# Reading a nanobody interface on a DinB-like protein

A glutamate, its charged side chain projecting from a helix, was the landmark of this site on a bacterial DinB-like domain-containing protein. The surrounding helices and loops mixed other charged residues with leucines, valines and methionines. All structures and binding outcomes here were computed predictions, not experimental measurements.

Target sequence: MAKRAILLAERIEEGSRTLATFAESLTDAEWQTFVPGEERTVGVLVHHVASVYPLELDLALRIAEGQPIAGVSWAEVDHMNAQHARDHAEAGKPETLALLRQNSKMAADRVREFTDAELDTAARVSLDADAPLTAQFIIEDHALRHSFHHLALIRAVLQK

Starting nanobody: QVQLVESGGGMVQPGGSLRLSCAASGFTFGQYAMAWVRRAPGKGPEWVSTISAFFGLTYYADSVKGRFTISRDNAKNTLYLQMNSLKPEDTALYYCARVDTMARSFRGGKFDYWGQGTQVTVSS

Residues were numbered sequentially along each chain, not by an antibody scheme. Each mutant was made from the best design so far and compared with it.

## The CDR2 and CDR3 loops

The starting nanobody could not be placed reliably on the target, so its residues had no assignable partners.

F55Y added a hydroxyl to the binder's Phe55 in CDR2. The mutant was disfavored by the calculation. Its placement was also uncertain, and no contact could explain the result.

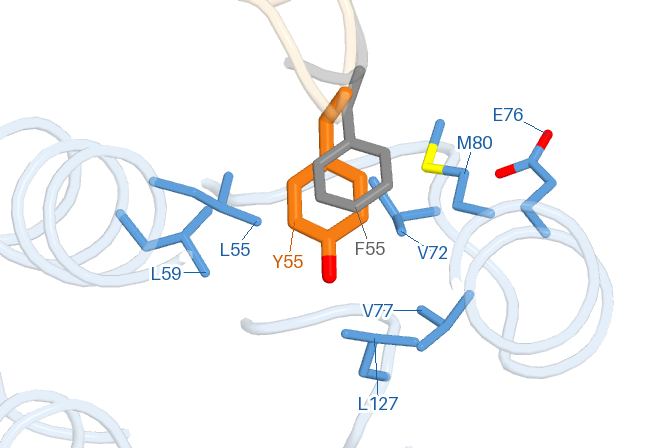
F55Y is shown with the old side chain in gray, the new one in orange, and target residues including Leu55, Val72, Val77 and Met80 in blue. Only one of the repeated predictions is pictured each time, with dashes for its possible hydrogen bonds; the text counts only contacts that most of the models share.

S105N exchanged the small hydroxyl side chain of the binder's Ser105, in CDR3, for a longer amide. Predicted binding was weaker, and the binding geometry stayed unresolved.

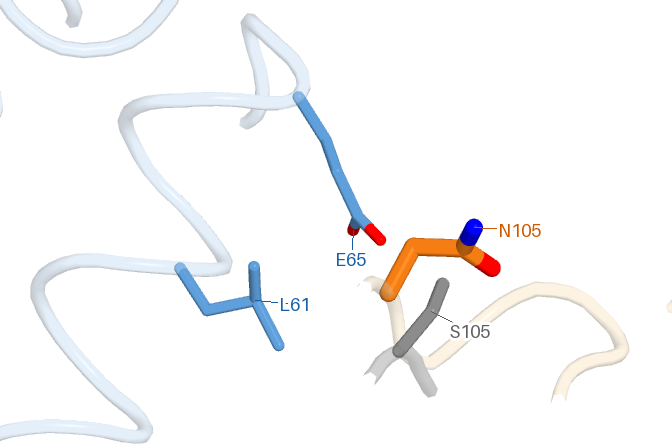
S105N is shown beside target Leu61 and Glu65.

F106L replaced the ring of the binder's neighboring Phe106 with a branched aliphatic group. The modelled interface deteriorated. Loss of aromatic surface may have mattered, although there was no dependable complex in which to check.

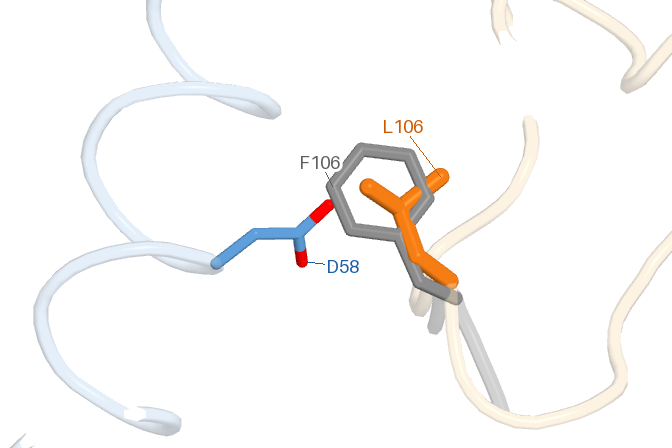
F106L is shown near target Asp58, with the old binder laid onto the new pose.

F54V put a small, branched side chain in place of the binder's Phe54 in CDR2. This mutant was predicted to bind more weakly, again without a settled position on the target.

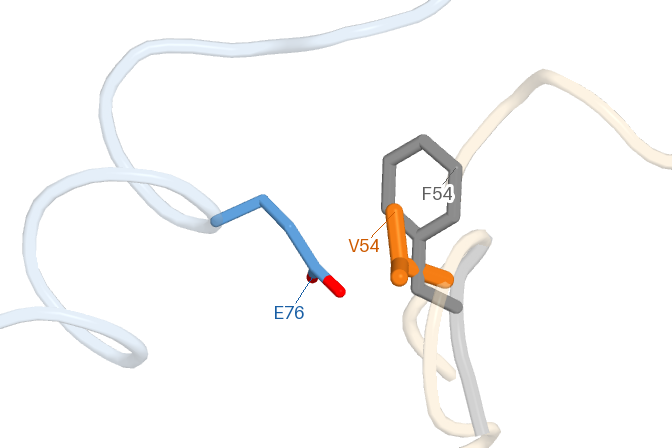
F54V is shown near target Glu76, with the old binder superimposed on the new pose.

Y59F removed the hydroxyl from the binder's Tyr59 in the same loop and kept the ring. The calculation disfavored it. The side chain could no longer make a hydroxyl's hydrogen bonds, but no partner could be identified at this stage.

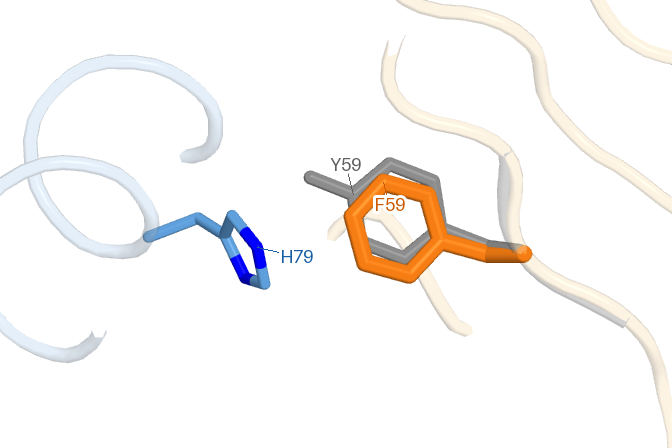
Y59F appears with target His79, the old binder overlaid on the new pose.

R104N traded the long, positive Arg104 of CDR3 for a short, neutral amide. Predicted binding was weaker. With the placement still uncertain, the effects of charge and reach could not be separated.

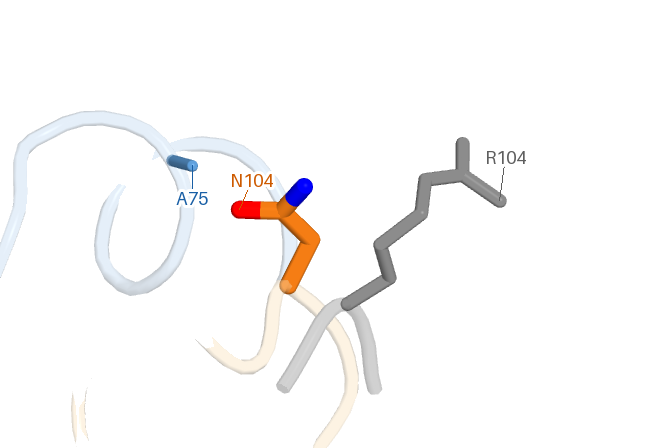
R104N appears with target Ala75, the old binder aligned to the new pose.

S105P replaced the binder's Ser105 with proline, which restricts the backbone and lacks an amide hydrogen. The modelled interface deteriorated, with no trustworthy contacts to show why. The starting nanobody remained the best design so far.

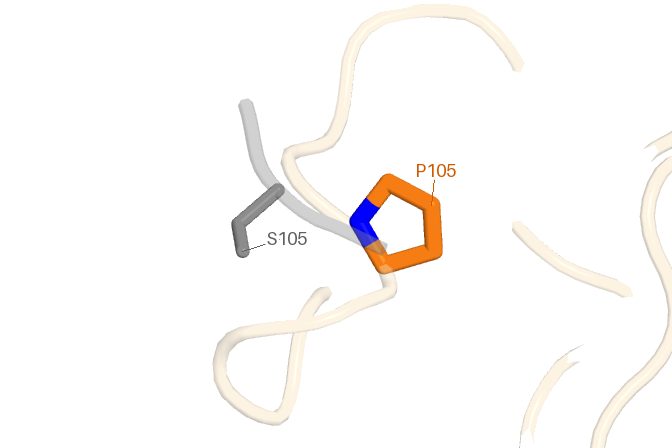
S105P is shown with the old binder laid onto the new pose and no target residue close enough to draw.

V99I lengthened the binder's Val99, at the base of CDR3, by one carbon. The mutant was predicted to bind far more tightly, and V99I was carried forward. The nanobody now took up a well-defined position, yet Ile99 made no consistent contact with the target. The effect was therefore probably indirect, perhaps through fuller packing beneath CDR3 that supported the loop's shape.

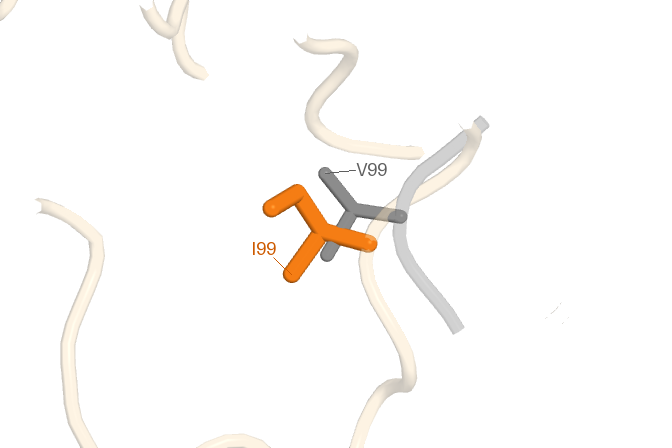
V99I is shown with no target residue near enough to be drawn.

## CDR2 along the target's Pro54 to Arg62 stretch

F54Y added a hydroxyl to the binder's Phe54, which in the V99I design rested against target Pro54 and Leu55. The modelled interface improved, and the mutation was kept.

Tyr54 retained the same partners. Elsewhere, the backbone of binder Thr58 gained a hydrogen bond to target Arg62, while the backbone of binder Thr101 lost its bond to target Arg110. Taken with the earlier valine mutant, this suggested that position 54 suited a large aromatic side chain. The new hydroxyl had no identified bonding partner, so its advantage was not directly explained.

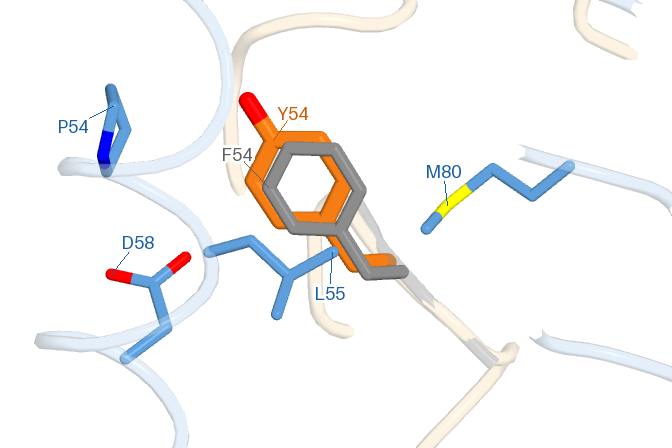
F54Y is shown among target Pro54, Leu55, Asp58 and Met80.

S52L placed a larger, nonpolar side chain at the binder's Ser52, which had no persistent contact with the target. The calculation strongly favored this mutant, making V99I+F54Y+S52L the best design so far.

Leu52 only grazed target Asp58 and Arg62, and the clearer changes lay elsewhere. Binder Tyr59 now leaned on target Glu65 and hydrogen-bonded to it, and binder Thr101 met target Met106. Meanwhile, binder Tyr54 lost contact with target Pro54, as did binder Phe55 with target Leu59. Leucine plausibly filled space among the loops and adjusted how the whole binding face sat, which would account for a large effect from so light a touch.

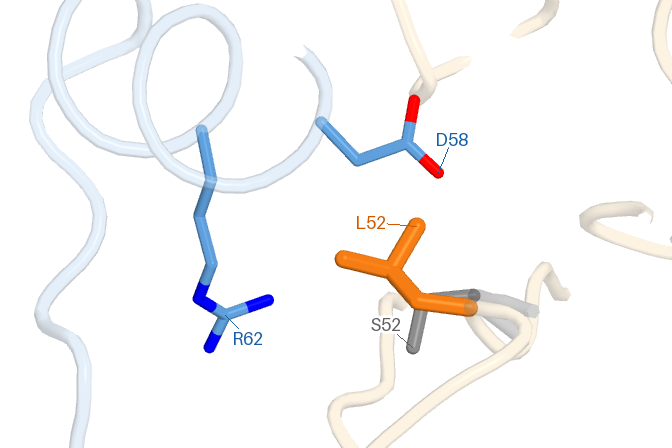
S52L is shown next to target Asp58 and Arg62.

## The Glu65 helix and the neighboring hydrophobic patch

F106Y added a hydroxyl to the binder's Phe106. That residue lay against target Asp58, Leu61 and Glu65, with its backbone hydrogen-bonded to Glu65. Predicted binding was weaker, and phenylalanine stayed.

Tyr106 preserved those contacts and added hydrogen bonds to target Asp58 and Arg110, while binder Phe55 regained target Leu59. The contacts alone thus did not explain the result. One possibility was that stripping water from the hydroxyl and its charged partners cost more than the new bonds repaid. Extra hydrogen bonds need not make a better interface.

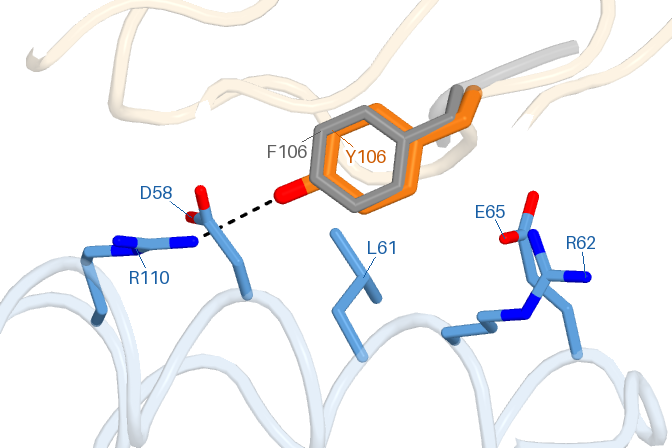
F106Y is shown with target Asp58, Leu61, Arg62, Glu65 and Arg110.

F55G removed the side chain of the binder's Phe55, which nestled in a hydrophobic patch formed by target Leu55, Val72, Val77 and Met80. The modelled interface deteriorated sharply, and the mutation was dropped. The mutant could no longer be positioned with confidence. Glycine probably left the patch uncovered, and it may also have loosened CDR2.

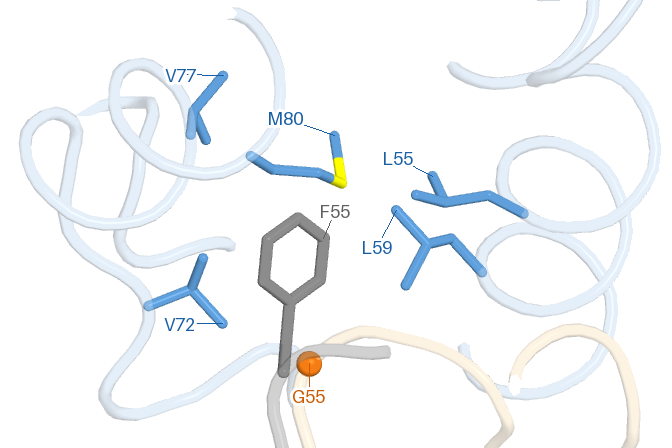
F55G is laid onto the earlier design's pose, with target Leu55, Leu59, Val72, Val77 and Met80.

S105I introduced a branched hydrocarbon at the binder's Ser105, which hydrogen-bonded to target Glu65. This mutant was predicted to bind far more weakly, so serine was retained.

No reliable complex emerged. Isoleucine's side chain could not donate a hydrogen bond and would have brought nonpolar bulk up to a carboxylate. Asparagine and proline had also fared worse in the starting background, which suggested that both the small size and the hydroxyl of serine mattered.

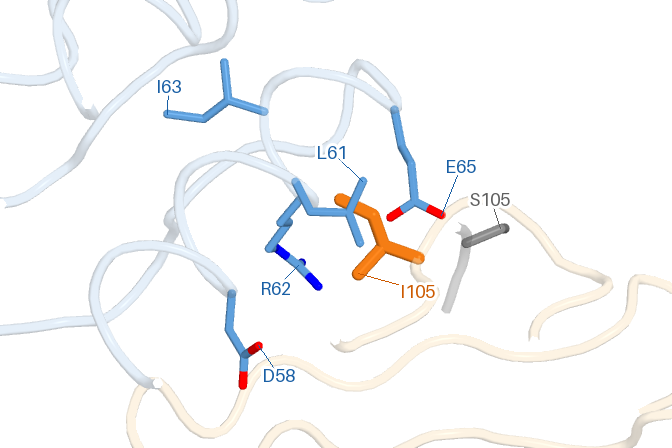
S105I is overlaid on the earlier design's pose, near target residues including Leu61, Arg62 and Glu65.

F55L substituted leucine for the binder's Phe55, the ring touching target Leu55, Val72, Val77 and Met80. The mutant was disfavored by the calculation and was not carried forward.

The new leucine kept target Leu55 and Val72 and picked up Leu59, but it no longer reached Val77 or Met80. In CDR3, binder Met102 exchanged its contact with target Met106 for one with Glu113. Partial coverage of the patch could explain why leucine cost less than glycine. The earlier tyrosine result was also consistent with a preference for a large, wholly nonpolar side chain.

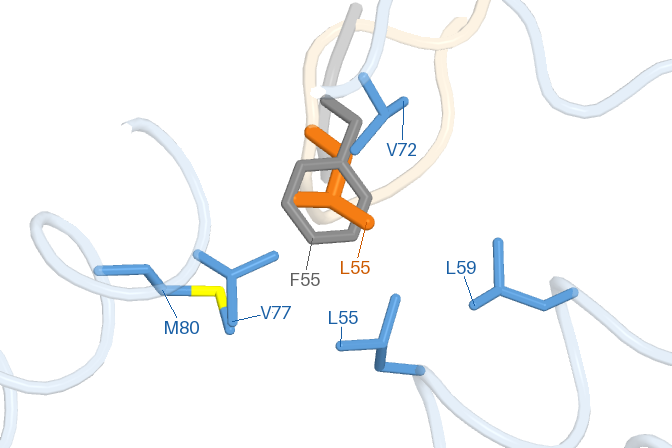
The binder's F55L mutation is shown against target Leu55, Leu59, Val72, Val77 and Met80.

L57Q put a polar amide at the binder's Leu57, which sat against target Arg62 and Ile69. Predicted binding was much weaker, and leucine was kept. The mutant's placement became uncertain, so no new contacts could be read. Leucine likely matched the hydrocarbon surface of Ile69 and the aliphatic stem of Arg62, where glutamine would have shed water with little in return.

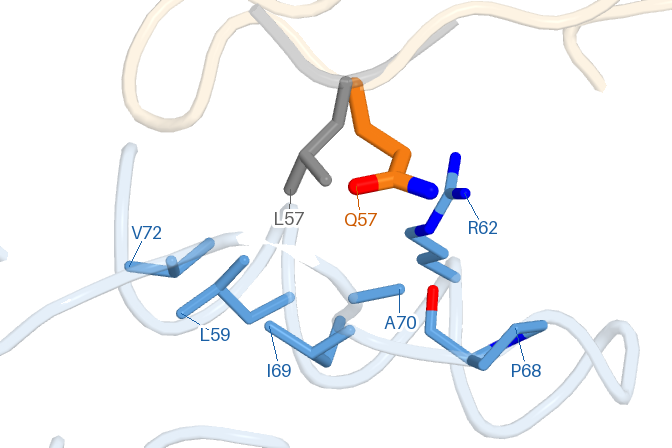
L57Q is superimposed on the earlier design's pose, among target residues including Leu59, Arg62, Ile69 and Val72.

## The whole binding face

The best design overall was S52L+F54Y+V99I. It was predicted to bind far more tightly than the start, through a confidently modelled interface.

Final sequence: QVQLVESGGGMVQPGGSLRLSCAASGFTFGQYAMAWVRRAPGKGPEWVSTILAYFGLTYYADSVKGRFTISRDNAKNTLYLQMNSLKPEDTALYYCARIDTMARSFRGGKFDYWGQGTQVTVSS

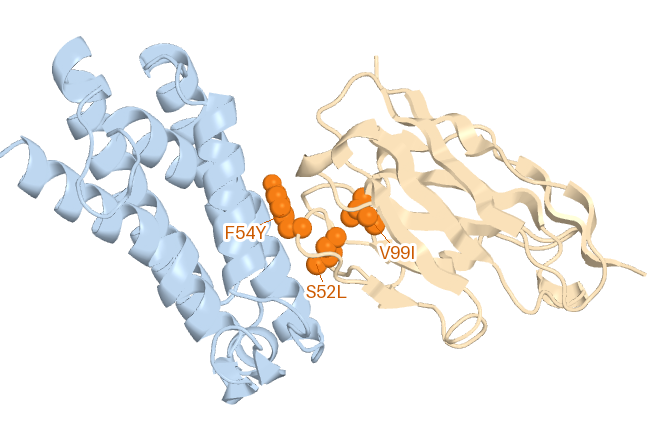
The final complex is shown with the target in pale blue, the binder in pale orange, and side chains that differ from the start as orange spheres.

In CDR2, the predictions favored broad nonpolar cover. Binder Tyr54 lay over target Leu55 and Met80, binder Phe55 spanned the hydrophobic patch, and binder Leu57 met target Arg62 and Ile69. Around target Glu65 they favored well-placed hydrogen-bond donors, supplied by the binder's Tyr59, its small Ser105 and the backbone of Phe106. The backbone of binder Thr58 bonded to target Arg62 nearby.

The rest of the modelled interface came from CDR3. Binder Thr101 and Met102 covered target Met106, with the Thr101 backbone again bonded to target Arg110. The binder's long, positive Arg104 reached the backbone of target Glu113 and formed a salt bridge with Glu118. Behind these contacts, the predictions favored larger aliphatic residues at binder positions 52 and 99, probably as support for the loops.

They disfavored shrinking the binder's aromatics at 54, 55 or 106, adding a hydroxyl at 55 or 106, and removing the hydroxyl at 59. They also weighed against a polar amide at 57, a short neutral residue at 104, and every replacement tried for serine at 105.